Interviewer: Which residue stands out at this site on calmodulin from Anaeramoeba flamelloides?

Designer: A loop glutamine beside a patch of phenylalanines and methionines. The structures and binding outcomes we discuss are all model predictions, not measurements.

Interviewer: The target sequence is: MSTGPTDEELKKAFDLIDTDGNGTLDETEIKKLFAQFGQELTDEEYKQMMSEVDTDGNGVIDFDEFKRMFRD

The starting antibody Fv is: VH: EVQLQQSGTVLARPGASVKMSCKASGYTFRHYFTHWVKQRPGQGLEWIGTIILVFSYISYNQKFKGKAKLTAVTSASTAYMEVSSLTNEDSAVYYCTRNYPLTLIGMDYWGQGTSVTVSS VL: DVLMTQTPLSLPVSLGDQASISCRSSQSLVNSDGINLLEWYLQKPGQSPKLLIYKGSNRYSGVPDRFSGSGSGTDFTLKISRVEAEDLGVYYCFQSFKGLTFGGGTKLEIK

Folding the sequences together gives this model.
Amino acid sequence: MSTGPTDEELKKAFDLIDTDGNGTLDETEIKKLFAQFGQELTDEEYKQMMSEVDTDGNGVIDFDEFKRMFRD
Amino acid sequence: EVQLQQSGTVLARPGASVKMSCKASGYTFRHYFTHWVKQRPGQGLEWIGTIILVFSYISYNQKFKGKAKLTAVTSASTAYMEVSSLTNEDSAVYYCTRNYPLTLIGMDYWGQGTSVTVSS
Amino acid sequence: DVLMTQTPLSLPVSLGDQASISCRSSQSLVNSDGINLLEWYLQKPGQSPKLLIYKGSNRYSGVPDRFSGSGSGTDFTLKISRVEAEDLGVYYCFQSFKGLTFGGGTKLEIK
């Protein structure tokens, strides 16, 4: 039974990525996350990722969506 | 315990393709980047590409675009790499390794490697 | 492309010696948060690489304190204060600032 990271760990990670502190992760912040791992996320890759994770269709990732990405 | 178990040694002919596997255990496979790394005999390490399923994301070193193809099966916790149009230059040990995208710790666990020999 | 240059290519030592390995990058590896995206790996003969140092100077879990990483920007050093037999092998630096690039390796061997 895998539980993945805790809510506290996810909140810490989310807050670090959310550099402007507005409670959501936008395209710029997601691309910065990938850049820290040497990964250049293209606009098409970002759009594909969002089509699978942005369940409310608002164009950003909120903390609830972020948690769901790391849940079973 | 974290483990990446790779498929066995491959002897292949020039022009063929090989598909190798990397089975993850002891962690939630889809949450981690899985990288593939090439090491030719007596030489250093070269990044091939990266896959992470939680982001629906795959990237390649430009040198390996069209040469390597990365896939994965989440339910089996297994990453795959196919290397096509084999030549002697593709004879190498191929490693899979992981890193966690929520920390900057690095590639903390590696598979044992898959040796590929392309004989003419 | 970020080029990673390691020196020396081969470093013969006696057990108990201090060893120093240099890694130089063609551009700064410091990200916008001031973190050096530089790691060190050891590959012992016949084994997979193992992580030693991340963020330039942080020891990975279980790595002995005789290993220390230092430097910033483009110049990085790995030091081993007292070389033991288990430390022999090839050391690689690695960057993730832009793409993923390993250095060419430094072989630590008994003279």

How do they meet?

Designer: Numbering runs sequentially along each chain, and residues not called heavy or light are the target's. That glutamine, Gln39, hydrogen-bonds to heavy Thr50, Tyr57 and Ser59. Heavy Phe55 lies against Phe34, Met49 and Met69. Each step alters the template, the best design so far, and only improvements carry forward.

Interviewer: What does heavy serine 56 to tyrosine do?

Designer: It is predicted to bind better and becomes the template. In CDR-H2, the serine's hydrogen bond to Glu52 gives way to a ring resting on Glu52 and Val53, which probably covers more of that helix.

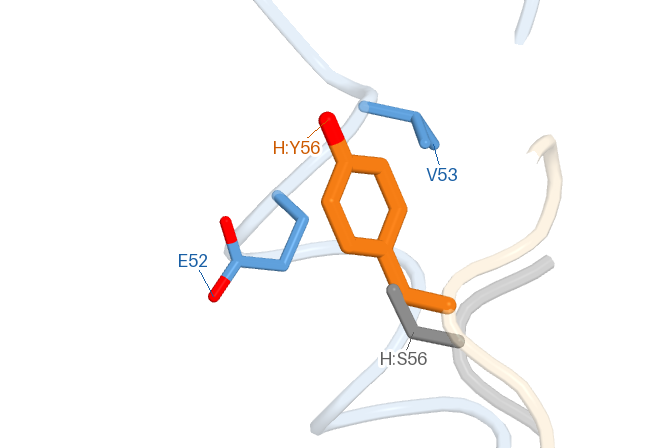
Heavy serine 56 to tyrosine near Glu52 and Val53, with the old side chain gray, the new orange and target residues blue. Only one of the repeated predictions is pictured each time, with dashes for its possible hydrogen bonds; the discussion ignores those that don't recur across predictions.

Interviewer: And heavy valine 54 to isoleucine, with light phenylalanine 97 to methionine?

Designer: The pair is predicted to bind worse. Heavy Ile54 keeps Phe70 but loses Met69, and heavy Tyr57 loses its Gln39 bond, so extra bulk may disturb CDR-H2. Light position 97 only grazes Ala35 either way.

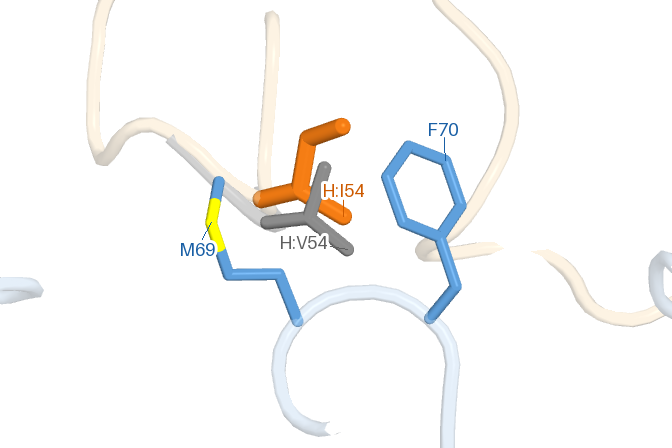
Heavy valine 54 to isoleucine beside Met69 and Phe70.

Interviewer: Heavy histidine 31 to aspartate, serine 59 to glutamine and tyrosine 100 to serine?

Designer: Predicted binding is far worse, with no reliable placement. Heavy His31 in CDR-H1 had leaned on Phe70 and bonded to its backbone, heavy Ser59 had bonded to Gln39, and heavy Tyr100 had brushed Pro5. I can't apportion the blame.

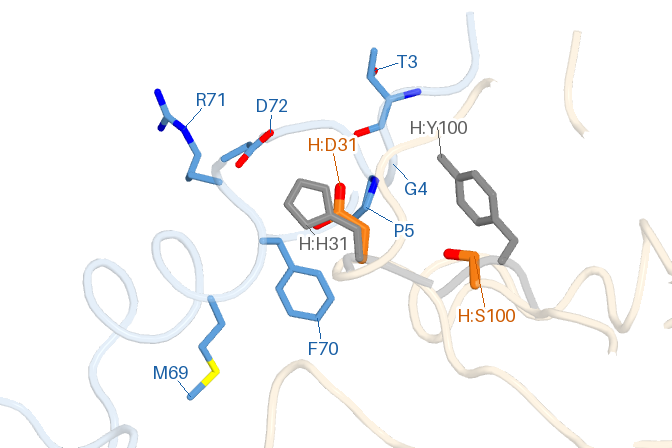
Heavy histidine 31 to aspartate and tyrosine 100 to serine near Pro5 and Phe70, laid onto the template's pose.

Interviewer: What about heavy tyrosine 56 to serine, with light lysine 98 to arginine and glycine 99 to leucine?

Designer: This is predicted to bind worse. Light Arg98 gains a salt bridge to Glu40, and light Leu99 keeps the backbone bond to Gly38. But heavy Ser56 has no lasting contact and heavy Tyr57 leaves Gln39, which may outweigh the gain.

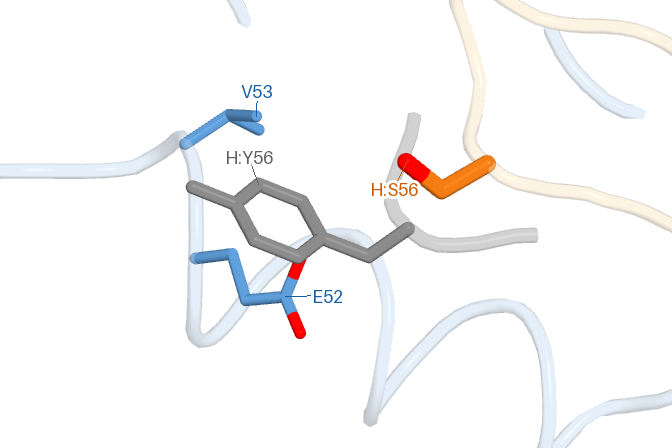
Heavy tyrosine 56 to serine beside Glu52 and Val53.

Interviewer: Heavy proline 101 to isoleucine, with light phenylalanine 97 to leucine and lysine 98 to arginine?

Designer: Together they are predicted to bind better, giving a new template. The CDR-H3 proline reached only Phe70; isoleucine adds Leu33 and Phe34, plausibly filling out the hydrophobic patch. Light Arg98 pairs with the oppositely charged Glu40, while light Leu97 still just skims Ala35.

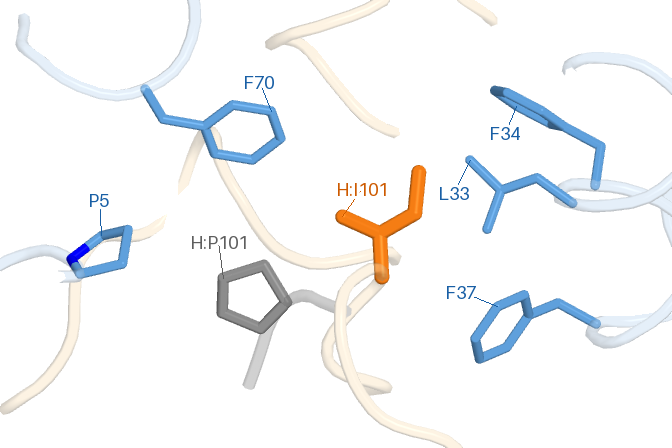
Heavy proline 101 to isoleucine among Leu33, Phe34 and Phe70.

Interviewer: Heavy phenylalanine 55 to asparagine and asparagine 99 to isoleucine?

Designer: That is predicted to bind far worse, and the pose is uncertain. A small polar amide probably suits Phe34, Met49 and Met69 poorly, though the other replacement also disturbs a contact, with Phe37.

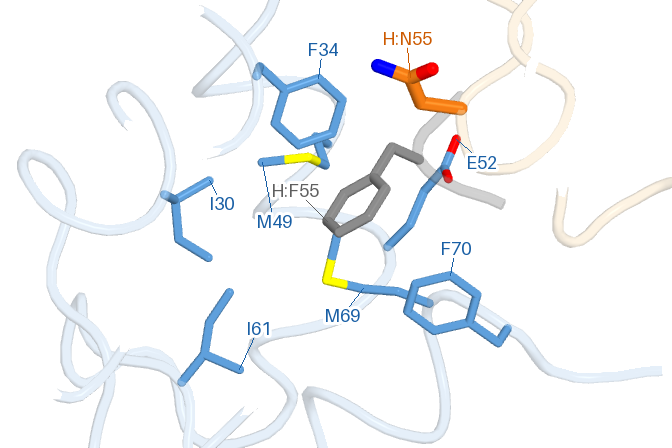
Heavy phenylalanine 55 to asparagine near Phe34, Met49 and Met69.

Interviewer: Suppose we take heavy glycine 26 to tyrosine and threonine 103 to proline, plus light arginine 98 to leucine.

Designer: The prediction is far worse binding. Uncharged light Leu98 cannot keep the Glu40 salt bridge. Heavy Pro103 loses a faint touch on Phe37 and may constrain CDR-H3, while heavy Tyr26 merely grazes Thr3.

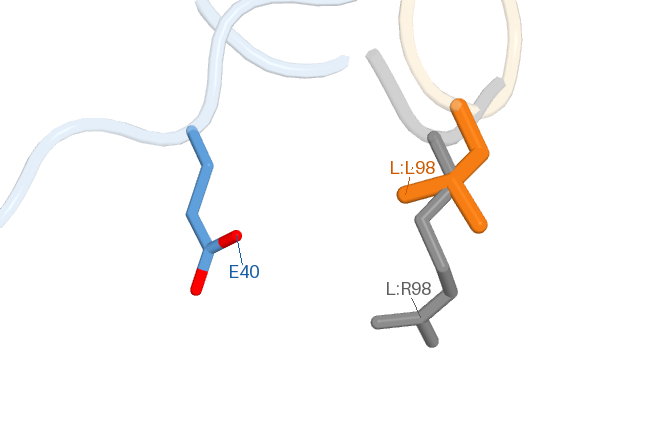
Light arginine 98 to leucine beside Glu40.

Interviewer: Heavy threonine 50 to asparagine and tyrosine 100 to leucine?

Designer: They are predicted to bind far worse. Heavy Asn50 is still polar but loses the Gln39 bond, suggesting that geometry matters, and heavy Phe33 slips off Gln39 too. Heavy position 100 has only marginal contacts before and after.

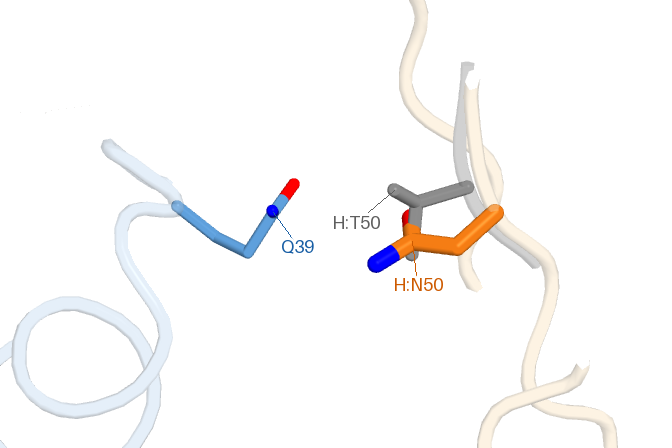
Heavy threonine 50 to asparagine beside Gln39.

Interviewer: How about heavy phenylalanine 33 to valine and tyrosine 56 to histidine?

Designer: Far worse binding is predicted. Heavy Phe33 spanned Phe34, Phe37 and Gln39, and valine seems too short to hold any of them. Heavy His56 keeps Glu52 but misses Val53.

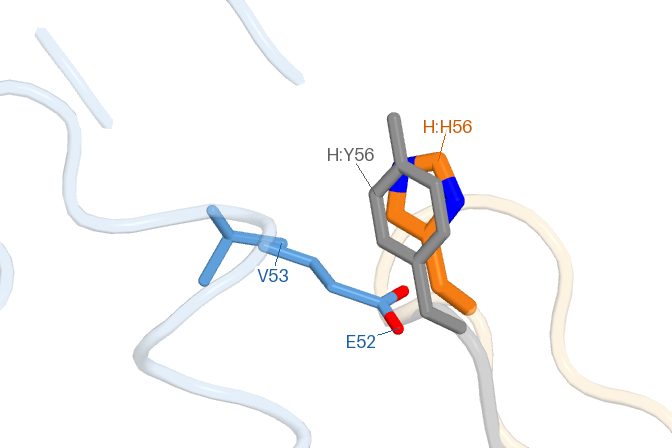
Heavy tyrosine 56 to histidine beside Glu52 and Val53.

Interviewer: Heavy threonine 28 to isoleucine and asparagine 99 to glutamine, with light glycine 99 to leucine?

Designer: This set is predicted to bind better and becomes the template. Heavy Ile28 settles on Thr3, and heavy Tyr27 gains a backbone bond to Ser2. Heavy Gln99 keeps Phe37. Light Leu99 turns glancing contacts into a Gly38 backbone bond and packing against Glu40. Both edges of the interface may contribute.

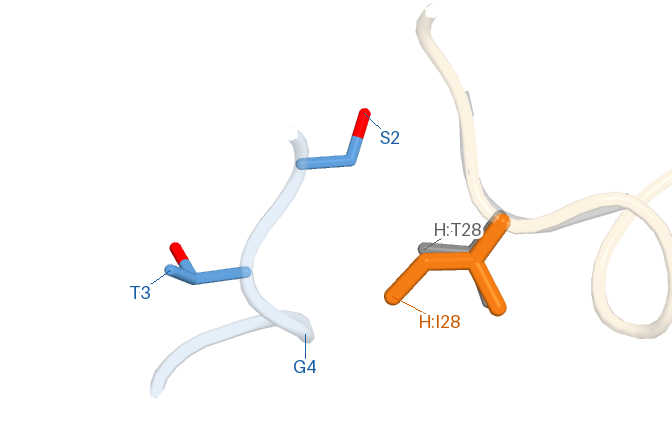
Heavy threonine 28 to isoleucine near Ser2, Thr3 and Gly4.

Interviewer: What does heavy tyrosine 56 to serine do alone?

Designer: It is predicted to bind worse. Serine hydrogen-bonds to Glu52, but the ring's packing on Glu52 and Val53 goes, as do backbone bonds at Ser2 and Gln36. Coverage seems worth more here than that hydrogen bond.

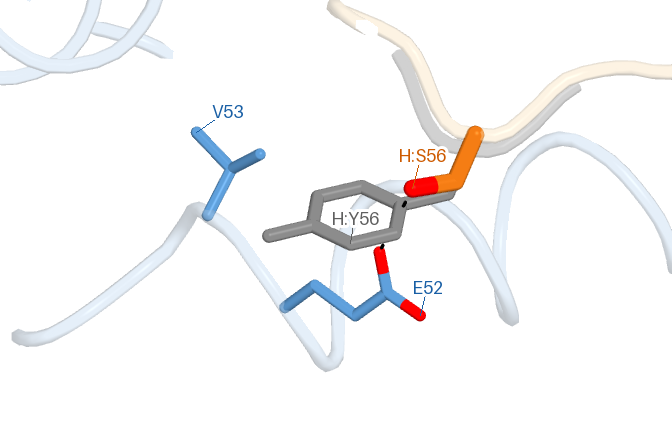
Heavy tyrosine 56 to serine near Glu52 and Val53.

Interviewer: Heavy isoleucine 28 to leucine and phenylalanine 55 to isoleucine, with light serine 96 to phenylalanine?

Designer: Predicted binding is far worse, with no dependable pose. Heavy Ile55 is hydrophobic but may lack the ring's reach. A bulky light Phe96 could also crowd the spot where serine fitted against Gln36, Phe37 and Gly38.

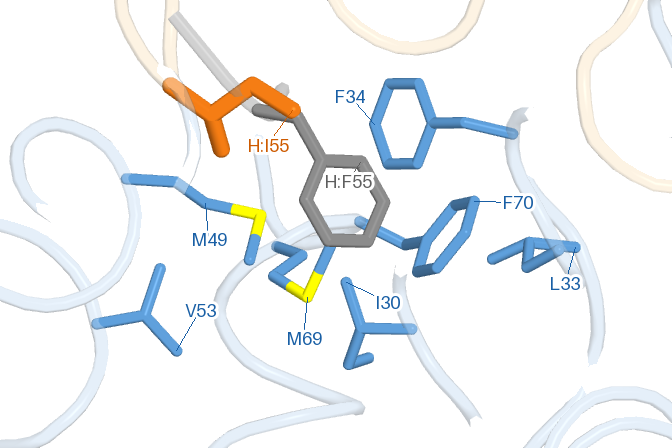
Heavy phenylalanine 55 to isoleucine near Phe34, Met49 and Met69.

Interviewer: Heavy phenylalanine 55 to tyrosine, with light leucine 100 to arginine?

Designer: This is predicted to bind far worse, again without a trustworthy placement. The tyrosine might bury a hydroxyl among nonpolar residues, and the arginine puts a long, charged side chain where leucine lay against Gly38. Either could be responsible.

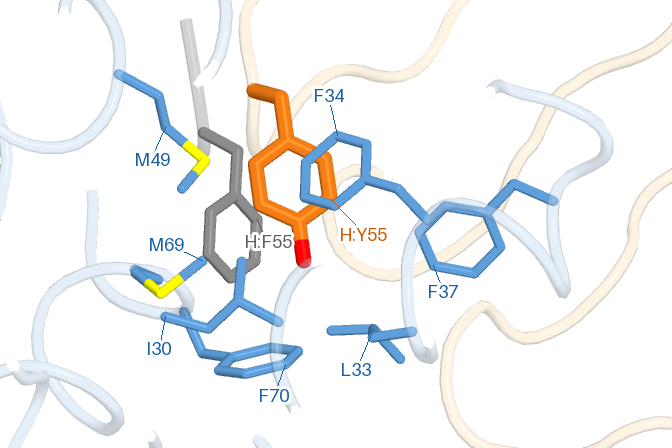
Heavy phenylalanine 55 to tyrosine amid Phe34, Met49 and Met69.

Interviewer: Heavy isoleucine 28 to threonine and leucine 104 to proline, with light leucine 100 to asparagine?

Designer: The combination is predicted to bind far worse. Packing fades at all three positions: heavy 28 on Thr3, heavy 104 on Gln36 and Phe37, and light 100 on Gly38. Lost nonpolar surface is a likely cause.

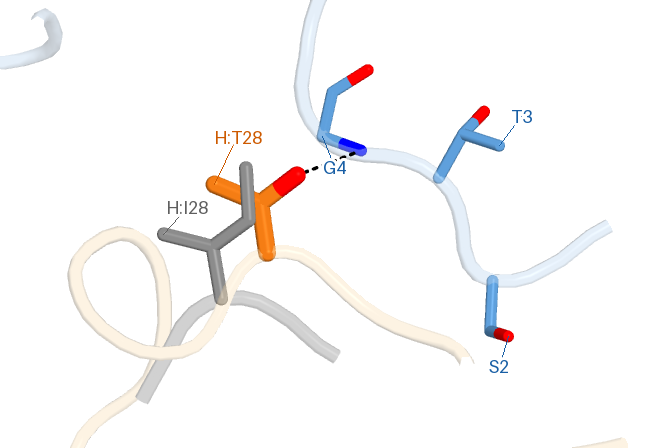
Heavy isoleucine 28 to threonine near Ser2, Thr3 and Gly4.

Interviewer: And light asparagine 31 to tyrosine?

Designer: This single replacement is predicted to bind far worse. The CDR-L1 asparagine hardly reached Gln36, and the ring now lies on Lys32. Yet heavy Phe33 loses Phe34 and Gln39, so the new contact apparently shifts the binder at the center's expense.

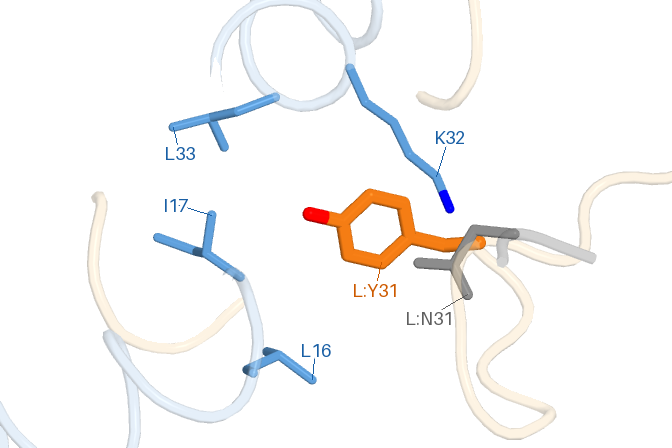
Light asparagine 31 to tyrosine near Lys32 and Leu33, with the old binder laid onto the new pose.

Interviewer: Heavy phenylalanine 29 to leucine, with light leucine 100 to isoleucine?

Designer: These are predicted to bind better and enter the template. Their own contacts don't explain it: heavy position 29 has no stable contact either way, and light Ile100 loosens on Gly38. The effect may be indirect, since light Arg98 now packs against Glu40 and light Leu99 moves its backbone bond from Gly38 to Glu40.

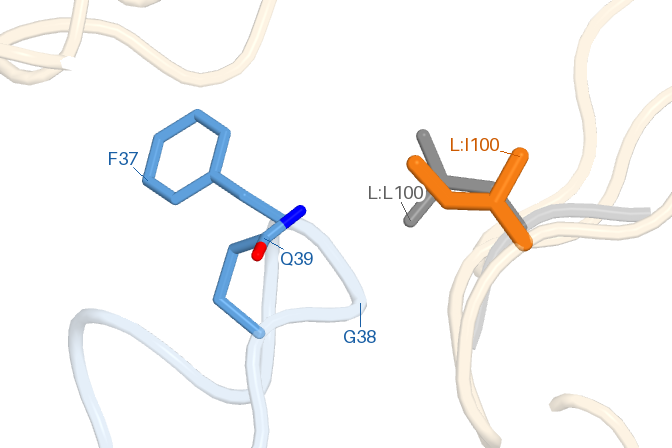
Light leucine 100 to isoleucine beside Phe37, Gly38 and Gln39.

Interviewer: Heavy arginine 30 to glutamine, tyrosine 56 to phenylalanine and tyrosine 100 to leucine?

Designer: They are predicted to bind far worse. Heavy Phe56 keeps Glu52 and Val53, but heavy Gln30 loses the arginine's bond to the Met69 backbone, and heavy Ile101 leaves Phe70. Heavy Leu100 makes little contact, though it might affect CDR-H3's shape.

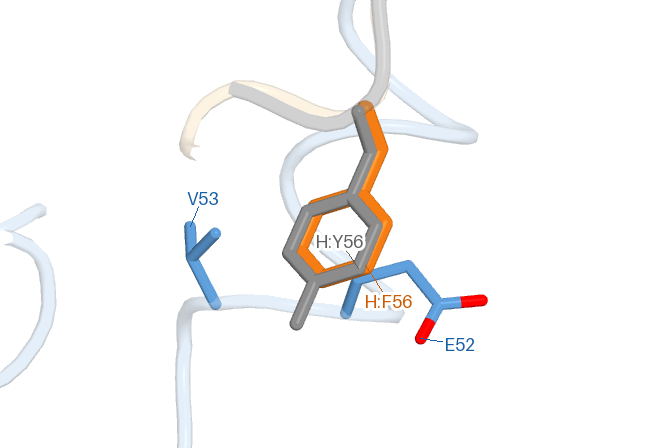
Heavy tyrosine 56 to phenylalanine beside Glu52 and Val53.

Interviewer: Which design comes out best?

Designer: The template that gained heavy Leu29 and light Ile100. It also carries heavy Ile28, Tyr56, Gln99 and Ile101, and light Leu97, Arg98 and Leu99. It is predicted to bind far better than the start, with a confidently modelled interface.

Its sequence is: VH: EVQLQQSGTVLARPGASVKMSCKASGYILRHYFTHWVKQRPGQGLEWIGTIILVFYYISYNQKFKGKAKLTAVTSASTAYMEVSSLTNEDSAVYYCTRQYILTLIGMDYWGQGTSVTVSS VL: DVLMTQTPLSLPVSLGDQASISCRSSQSLVNSDGINLLEWYLQKPGQSPKLLIYKGSNRYSGVPDRFSGSGSGTDFTLKISRVEAEDLGVYYCFQSLRLITFGGGTKLEIK

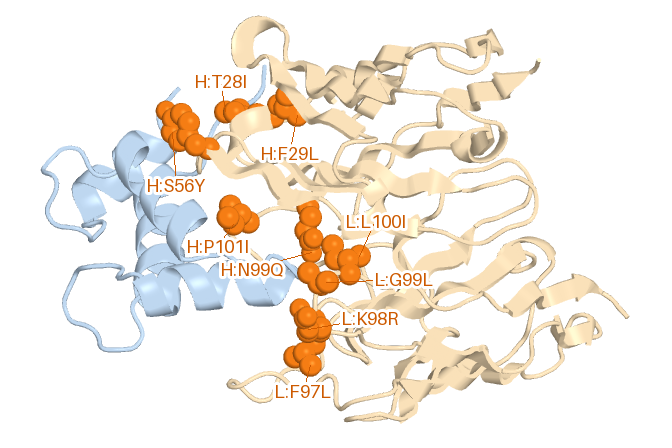
The final complex, with the target pale blue, the binder pale orange and side chains that differ from the start as orange spheres.

Interviewer: So what does this target want?

Designer: The predictions favor a hydrophobic center, with heavy Phe33, Phe55, Ile101 and Leu104 covering Phe34, Phe37, the methionines and Phe70. They favor heavy Thr50, Tyr57 and Ser59 as hydrogen-bond partners for Gln39. Around the rim, they prefer heavy Tyr56 over Glu52 and Val53, heavy Arg30 and His31 bonding to target backbone, and positively charged light Arg98 beside Glu40.

They argue against serine at heavy 56 and tyrosine at light 31. Less certainly, because those replacements come in groups, avoid replacing heavy Phe55, shrinking heavy Phe33, enlarging light Ser96 or putting proline at heavy 103 or 104.